The target is an L,D-transpeptidase from Eubacteriales, possibly a single domain of it.

Target sequence: NTYAEVDMSAQHMWYVQNGQVVLETDVVTGEPIPSRITPEGVYSLMWKQRDATLVGDIKPETGKPEYETDVAYWMQVTSSGVGFHDAIWQTAFGGTLYQISGTGSHGCINMPLDQAGALFNMIEPGIPVIFHW

Starting binder sequence: GDSSARKRSVVVMVYKKDNGKYQQLPGVRFRNFDDFDEFLFGMSKNFKPDDVVIYLWDDLDDDENFVDLLKSSKGKPLTLDEAREVVKELLR

A model of the two together, with the target as the first chain:
């Protein structure tokens, strides 16, 4: 059995390969408000990309994206655009950080750089991904 | 040969039709065709072609003006196949 699991209550993720935990790390998930909360569910990895630039909605008043964020590893999970990525701007992970305004993500699973890279090298499109409380 | 240094990248904005509403997927900037082609493969495995439209734009050197996005796609959405051909030309 091979899958990725995110426990949002624990702010921790595991990658299980053939029944063995081969990677685990604390994470920061979506701020727990309706517009940002990480959606619980059973998913599969959709696609992944090294050196991605994530671009938010184009604001009509400025003609510019709401955000533009460079990540070394992007691993998209939900069709709504939630995925795993490195978050070099985060100084710590886990605990209750996701509940702090401005620290919780917009829904994605923020990971330390080295751990995001390790996950990227192991996970492939179609592998199950579980987000739960 | 004949080339000058290319500084072009393309931003891909994807919209999925779902129950009569459009849902934006995250936009992604691509700087080479191989990465974009991998993205398209993932999209084709996860969405019916008729359910997705793509808007593109290019930057010549920097991120100064996203309003030019509409110029790159001529202000209209593209299918996955159309986007593939346009991005192939833009990032060759």
């Amino acid at each position: 059995n091979t899958y990725a699991e995110v426990d949002m209550s624990a702010q921790h993720m595991w990658y299980v390969q053939n029944g063995q935990v081969v990677l685990e790390t604390d994470v920061v998930t979506g701020e727990p408000i309706p517009s940002r909360i990480t959606p619980e569910g059973v998913y599969s990895l959709m696609w992944k990309q090294r050196d991605a630039t994530l671009v938010g909605d184009i604001k009509p008043e400025t003609g510019k994206p709401e955000y533009e964020t460079d990540v070394a590893y992007w691993m998209q999970v939900t069709s709504s655009g939630v995925g795993f990525h490195d978050a070099i701007w985060q100084t710590a992970f886990g605990g209750t950080l996701y509940q702090i305004s401005g620290t919780g993500s917009h829904g994605c699973i923020n990971m330390p750089l080295d751990q995001a890279g390790a996950l990227f090298n192991m996970i492939e499109p179609g592998i199950p991904v579980i987000f739960h409380w | 040969g004949d080339s000058s240094a290319r500084k072009r990248s393309v931003v891909v904005m994807v919209y999925k039709k779902d129950n009569g509403k459009y849902q934006q997927l995250p936009g992604v900037r691509f700087r080479n065709f191989d990465d974009f082609d991998e993205f398209l493969f993932g999209m084709s495995k996860n969405f019916k072609p008729d359910d997705v439209v793509i808007y593109l734009w290019d930057d010549l050197d920097d991120d100064e003006n996203f309003v030019d996005l509409l110029k790159s796609s001529k202000g209209k959405p593209l299918t996955l196949d159309e986007a593939r051909e346009v991005v192939k030309e833009l990032l060759r």

All structures and binding effects here are computed predictions, not measurements.

## Round 1: positions 24, 30, 63

Does mutating the binder's Gln24 to Asp, Phe30 to Arg and Asp63 to Glu reduce its affinity?

Result: Yes, predicted affinity falls sharply, and the binder cannot be placed reliably. Gln24 originally hydrogen-bonds to target Asp57, which another Asp might repel, while Phe30 lies against target Trp47 and Gln49, where a charge may fit poorly. The starting binder remains the parent sequence, which only an improvement replaces.

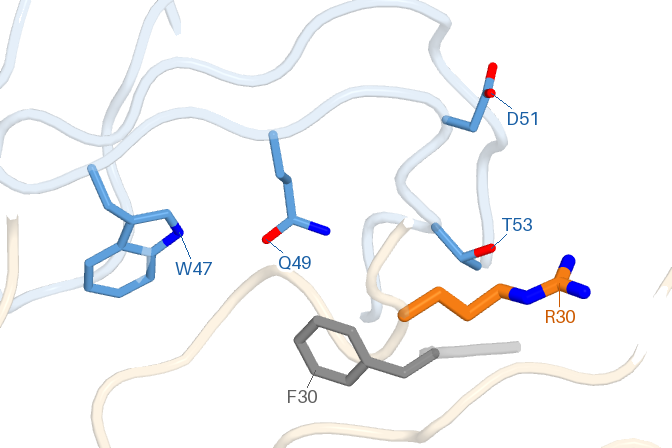
Phe30 to Arg, with the old side chain gray, the new one orange, and target residues including Trp47 and Gln49 blue. These views use one predicted model apiece and draw its polar contacts as dashes; the text counts only contacts that most of the models share.

## Round 2: positions 25, 31, 46, 66

Is the variant with Leu25 to Lys, Arg31 to Leu, Asn46 to Leu and Phe66 to Leu an upgrade or a downgrade?

Result: A large predicted downgrade, with no dependable pose. Possible costs include a charge where Leu25 meets target Ser79 and Ser80, and the loss of Arg31's hydrogen bond to target Thr53.

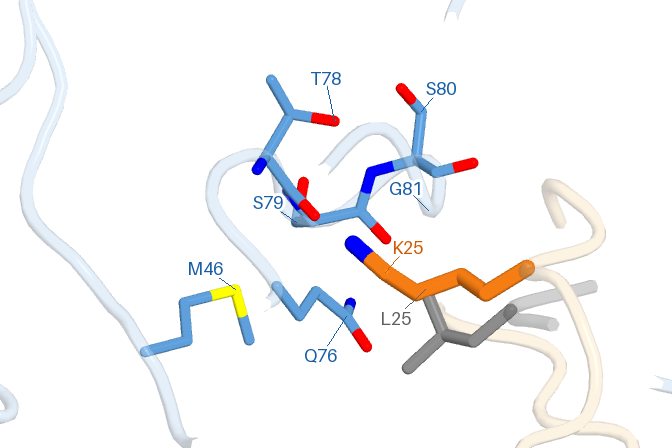
Leu25 to Lys, overlaid on the earlier pose, near target Ser79 and Ser80.

## Round 3: positions 27, 39, 63

True or false: Gly27 to Glu, Phe39 to Leu and Asp63 to Lys would cost some binding.

Result: True; much of the predicted binding is lost, and the pose is uncertain. In the parent sequence, Gly27 pairs backbones with target Val55 and Phe39 rests on target Trp47. A charge beside that valine, or less surface against the tryptophan, could be responsible.

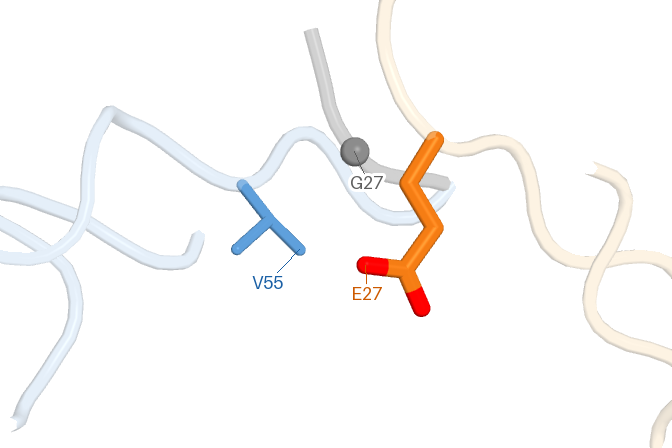
Gly27 to Glu beside target Val55.

## Round 4: position 63

Does Asp63 to Ser reduce affinity?

Result: No, predicted affinity seems steady, and the mutation is not kept. Neither loop residue holds a lasting contact with the target. Elsewhere, target Ile58 gains a hydrogen bond from binder Gln24 to its backbone but loses contact with binder Trp57.

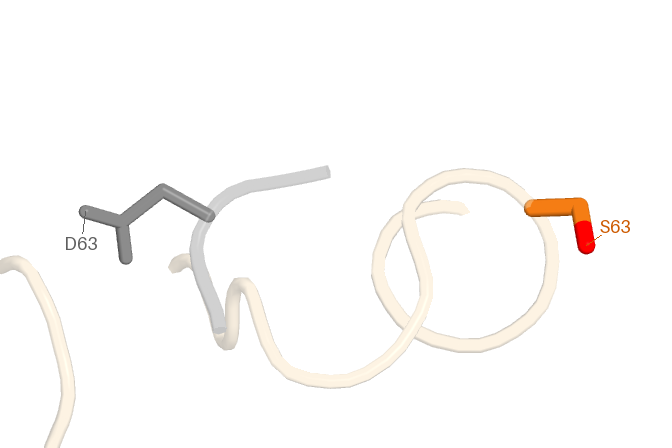
Asp63 to Ser, with the old binder overlaid on the new pose and no target residue nearby.

## Round 5: positions 25, 31, 63, 67

Upgrade or downgrade: Leu25 to Phe, Arg31 to Leu, Asp63 to Gly and Val67 to Ala?

Result: A predicted downgrade, without a trustworthy pose. Phe25 may be too bulky beside target Ser79 and Ser80, and leucine's side chain again cannot replace Arg31's hydrogen bond.

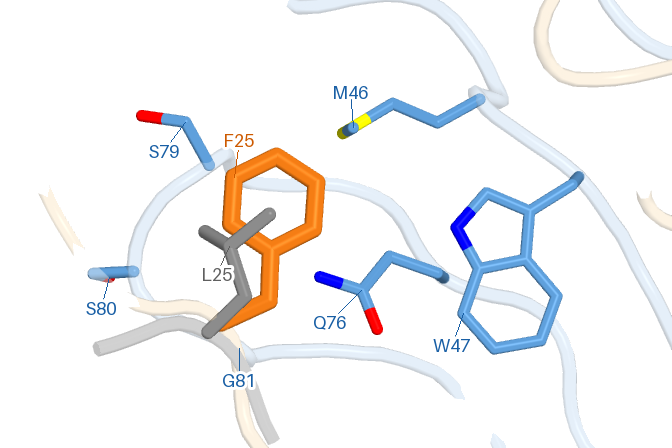
Leu25 to Phe near target Trp47, Ser79 and Ser80.

## Round 6: positions 28, 39, 61

True or false: Val28 to Leu, Phe39 to Met and Asp61 to Leu would weaken binding.

Result: False; predicted binding improves, and this becomes the parent sequence. Val28 contacts target Trp47, whereas the longer Leu28 reaches target Leu54. Flexible Met39 stays against that tryptophan, joined by binder Met43, while Leu61 makes no consistent contact. Better hydrophobic packing is plausible, though no mutation is isolated.

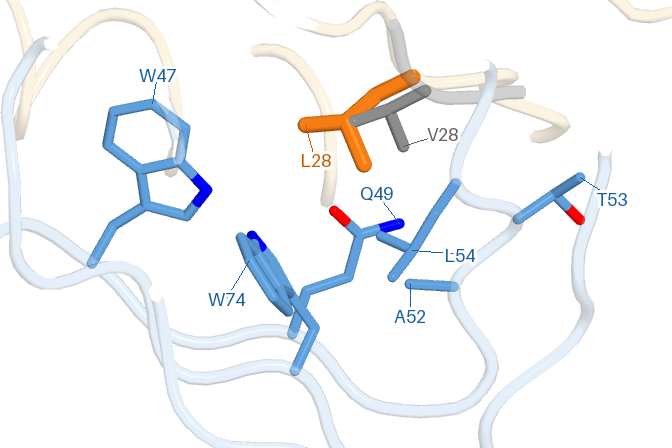
Val28 to Leu near target Trp47, Leu54 and Trp74.

## Round 7: positions 11, 25, 39

Do Val11 to Tyr, Leu25 to Asn and Met39 to Glu reduce affinity?

Result: Yes, computed affinity drops steeply, and no clear pose emerges. Tyr11 may crowd target Val55, which Val11 touches, while Asn25 and Glu39 put polar groups where hydrophobic side chains pack.

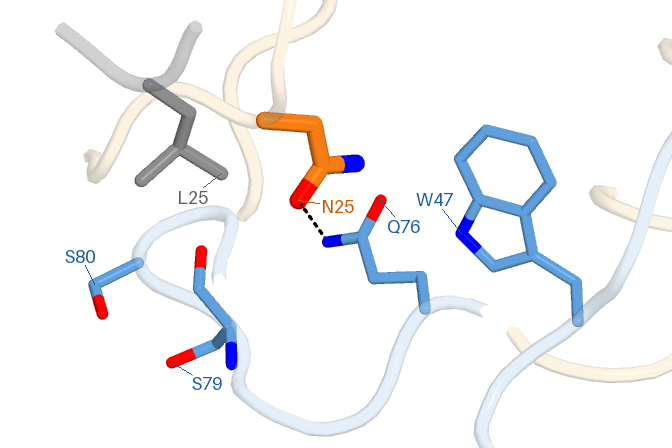
Leu25 to Asn near target Gln76, Ser79 and Ser80.

## Round 8: positions 25, 28, 35, 38

Is combining Leu25 to Met, Leu28 to Ala, Asp35 to Ala and Glu38 to Tyr an upgrade or a downgrade?

Result: A severe predicted downgrade, with placement unresolved. The alanines may be too short to preserve Leu28's contact with target Leu54 and Asp35's with target Gln49.

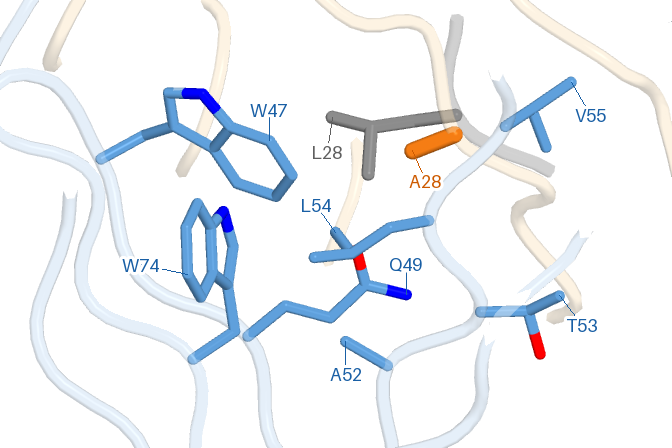
Leu28 to Ala near target Trp47 and Leu54.

## Round 9: positions 25, 27, 38, 45

True or false: Leu25 to Val, Gly27 to Met, Glu38 to Ile and Lys45 to Arg would cost binding.

Result: False; modelled binding strengthens, and all four enter the parent sequence. Met27 keeps glycine's backbone bond and adds packing against target Val55, Gly56 and Ile58, so this position has room for a side chain. Arg45 gains a hydrogen bond to the backbone of target Met46. Val25 retains target Ser79 but not Ser80, and Ile38 only grazes the surface. The added contacts may share the credit.

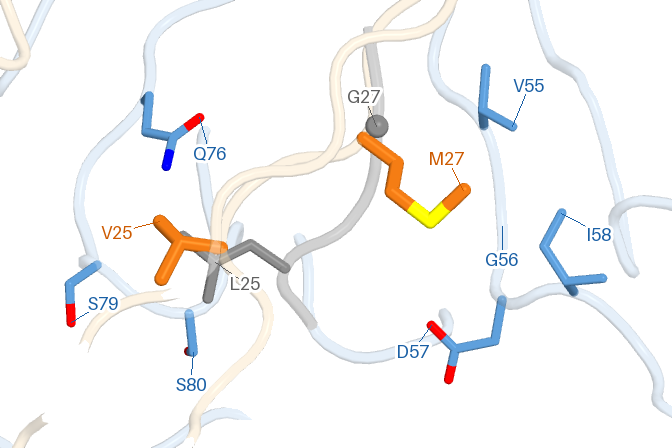
Gly27 to Met and Leu25 to Val near target Val55, Ile58 and Ser79.

## Round 10: positions 23, 31, 38, 46

Do Gln23 to Glu, Arg31 to Asn, Ile38 to Val and Asn46 to Lys lower affinity?

Result: Yes, predicted affinity decreases. Val38 settles against target Trp47 and Lys46 adds a hydrogen bond to target Ser44, but Asn31 loses arginine's bond to target Thr53. That loss, with binder Phe47 leaving target Met46, may outweigh the gains.

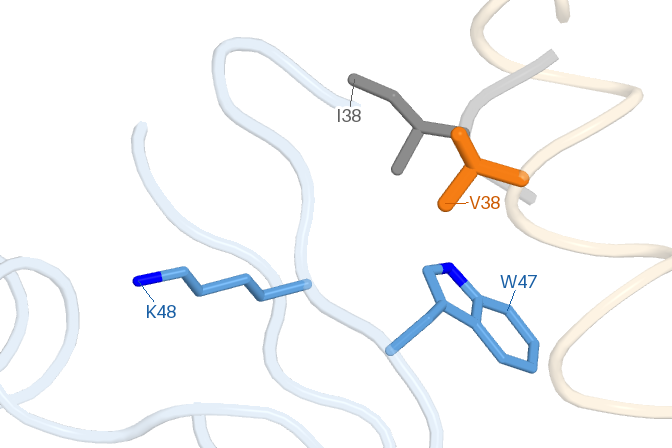
Ile38 to Val beside target Trp47 and Lys48.

## Round 11: positions 25, 29, 43, 45

Upgrade or downgrade: Val25 to Glu, Arg29 to Gly, Met43 to Arg and Arg45 to Glu?

Result: A major predicted downgrade, leaving the pose in doubt. Glycine cannot reproduce Arg29's salt bridge to target Glu68 and may loosen the strand paired with target Thr53. The other mutations add or reverse charges at existing contacts.

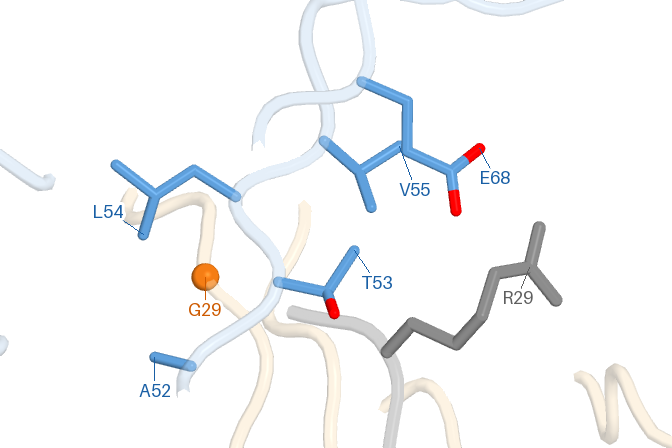
Arg29 to Gly, overlaid on the earlier pose, near target Thr53 and Glu68.

## Round 12: positions 11, 28, 31, 47

True or false: Val11 to Thr, Leu28 to Ser, Arg31 to Glu and Phe47 to Ala would sacrifice binding.

Result: True; predicted binding falls heavily, with no reliable pose. Besides reversing Arg31's charge, the mutations strip hydrophobic surface from contacts with target Val55, Leu54 and Met46, probably a substantial cost.

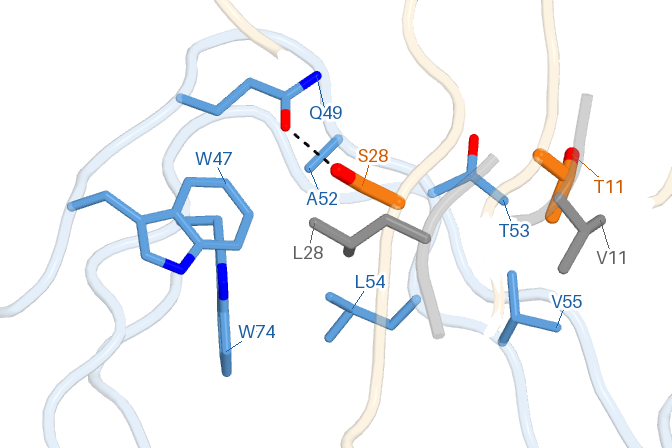
Leu28 to Ser and Val11 to Thr near target Leu54 and Val55.

## Round 13: positions 30, 39

Do Phe30 to Met and Met39 to Ala reduce affinity?

Result: Yes, computed affinity declines greatly. Met30 still brushes target Gln49 and Ala39 still meets target Trp47, so these contacts explain little. Alanine may cover the ring less well, and packing shifts elsewhere: binder Leu28 gains target Trp47, while binder Val11 loses target Val55.

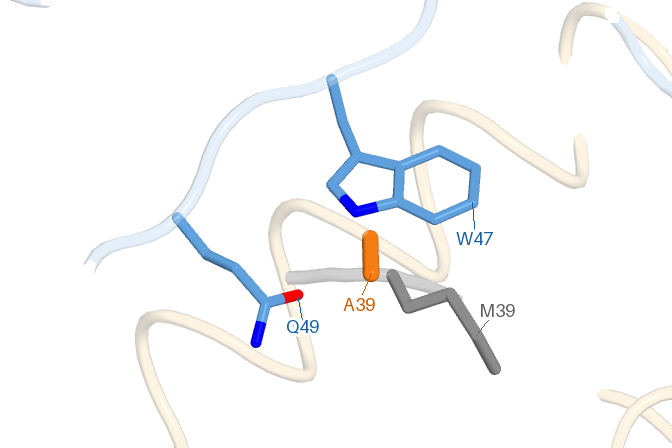
Met39 to Ala beside target Trp47 and Gln49.

## Round 14: positions 35, 47

Is Asp35 to Glu with Phe47 to Tyr an upgrade or a downgrade?

Result: A predicted downgrade. Glu35, like aspartate, only skims target Gln49 and Arg50, and Tyr47 keeps phenylalanine's packing against target Met46 and Ser79. The contacts leave this decline unexplained.

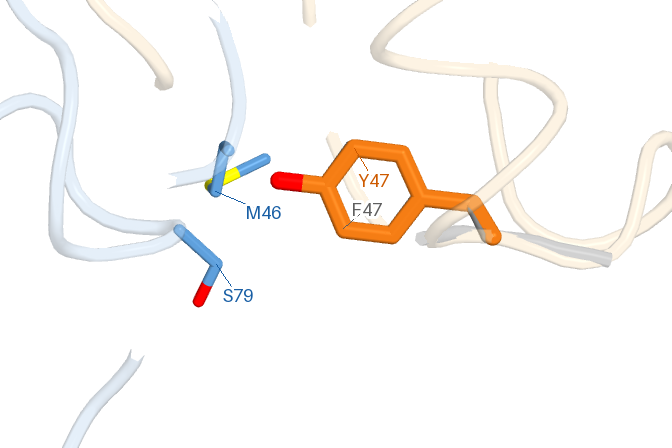
Phe47 to Tyr beside target Met46 and Ser79.

## Round 15: position 35

True or false: Asp35 to Asn would cost binding.

Result: False; predicted binding increases, and Asn35 joins the parent sequence. Aspartate's glancing contacts become packing against target Gln49 and a hydrogen bond to the backbone of target Arg50. The likely reason is that the similarly sized amide can donate a hydrogen bond, which a carboxylate cannot.

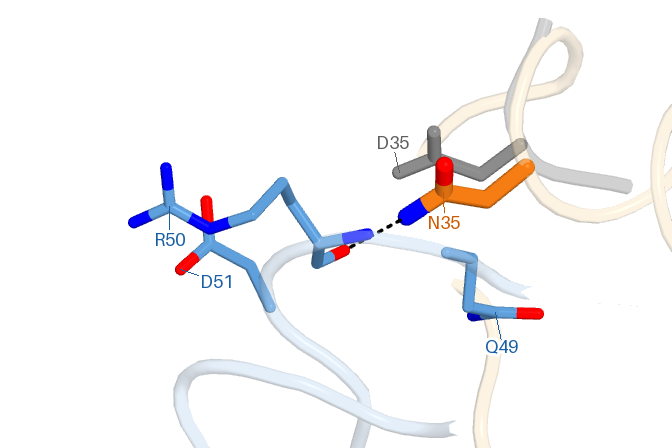
Asp35 to Asn beside target Gln49, Arg50 and Asp51.

## Round 16: position 39

Does Met39 to Pro reduce affinity?

Result: Yes, predicted affinity plunges, and no convincing pose remains. Met39 reaches target Trp47 from a helix. Proline lacks both that reach and a backbone NH, so it probably distorts the helix as well as the contact.

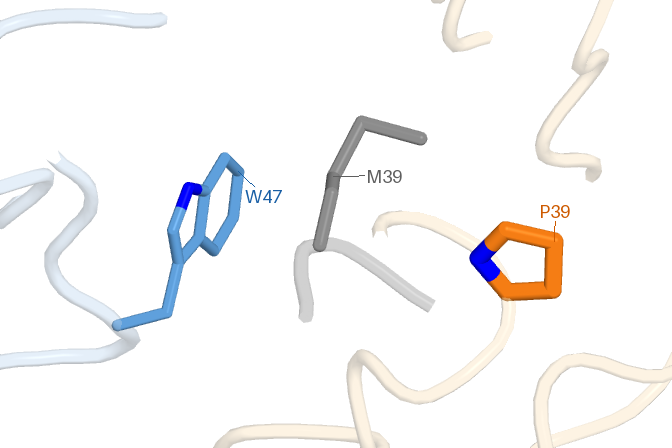
Met39 to Pro, overlaid on the earlier pose, beside target Trp47.

## Round 17: positions 16, 26

Is Lys16 to Ser with Pro26 to Ala an upgrade or a downgrade?

Result: A predicted upgrade, and both are kept. Ser16 gives up lysine's contact with target Ser79, while Ala26 trades target Ser80 and Gly81 for target Trp47. The backbone of binder Val25 now hydrogen-bonds to target Gln76 and Gly81, and binder Arg45 meets target Pro125. Removing proline may let the strand settle, though neither mutation is tested alone.

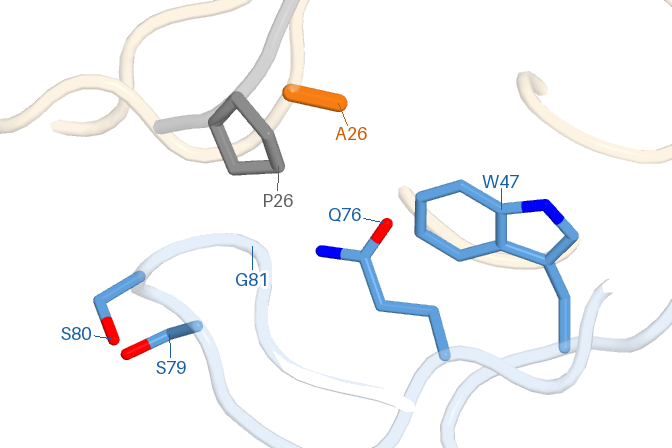
Pro26 to Ala near target Trp47, Gln76 and Gly81.

## The resulting binder

Round 17 gives the best design, predicted to bind far better than the start: GDSSARKRSVVVMVYSKDNGKYQQVAMLRFRNFDNFDIMLFGMSRNFKPDDVVIYLWDDLLDDENFVDLLKSSKGKPLTLDEAREVVKELLR

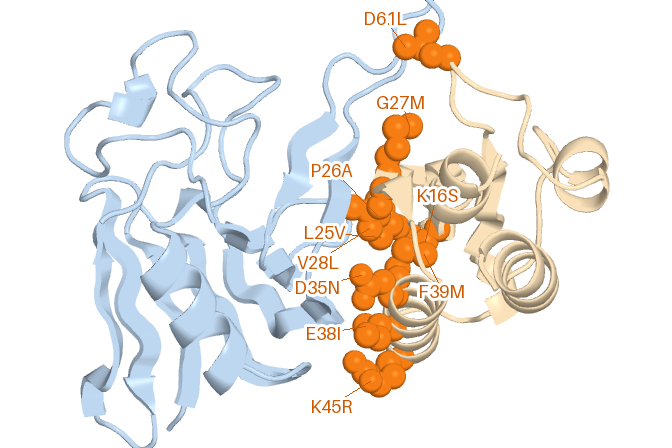
The final complex, with the target pale blue, the binder pale orange and side chains changed from the start as orange spheres.

What does this target want? The predictions favor a binder strand whose backbone pairs with target Gly81, Val55 and Thr53 through positions 25, 27 and 29. Along it, they favor compact Val25 and Ala26, then larger hydrophobic Met27 and Leu28 against target Val55 and Leu54. Binder Arg29 and Arg31 supply salt bridges to target Glu68 and Asp70.

From the binder's helix, they favor an amide at 35, methionine at 39 against target Trp47, and arginine at 45 reaching the backbone of target Met46. Binder Asn46 and Phe47 also rest on that methionine, and binder Trp57 covers target Ile58.

The predictions argue directly against proline at 39. Less certainly, because the mutations come in groups, they disfavor charges at 25, 27 and 39, very small residues at 28 and 39, and replacing Arg29 or Arg31.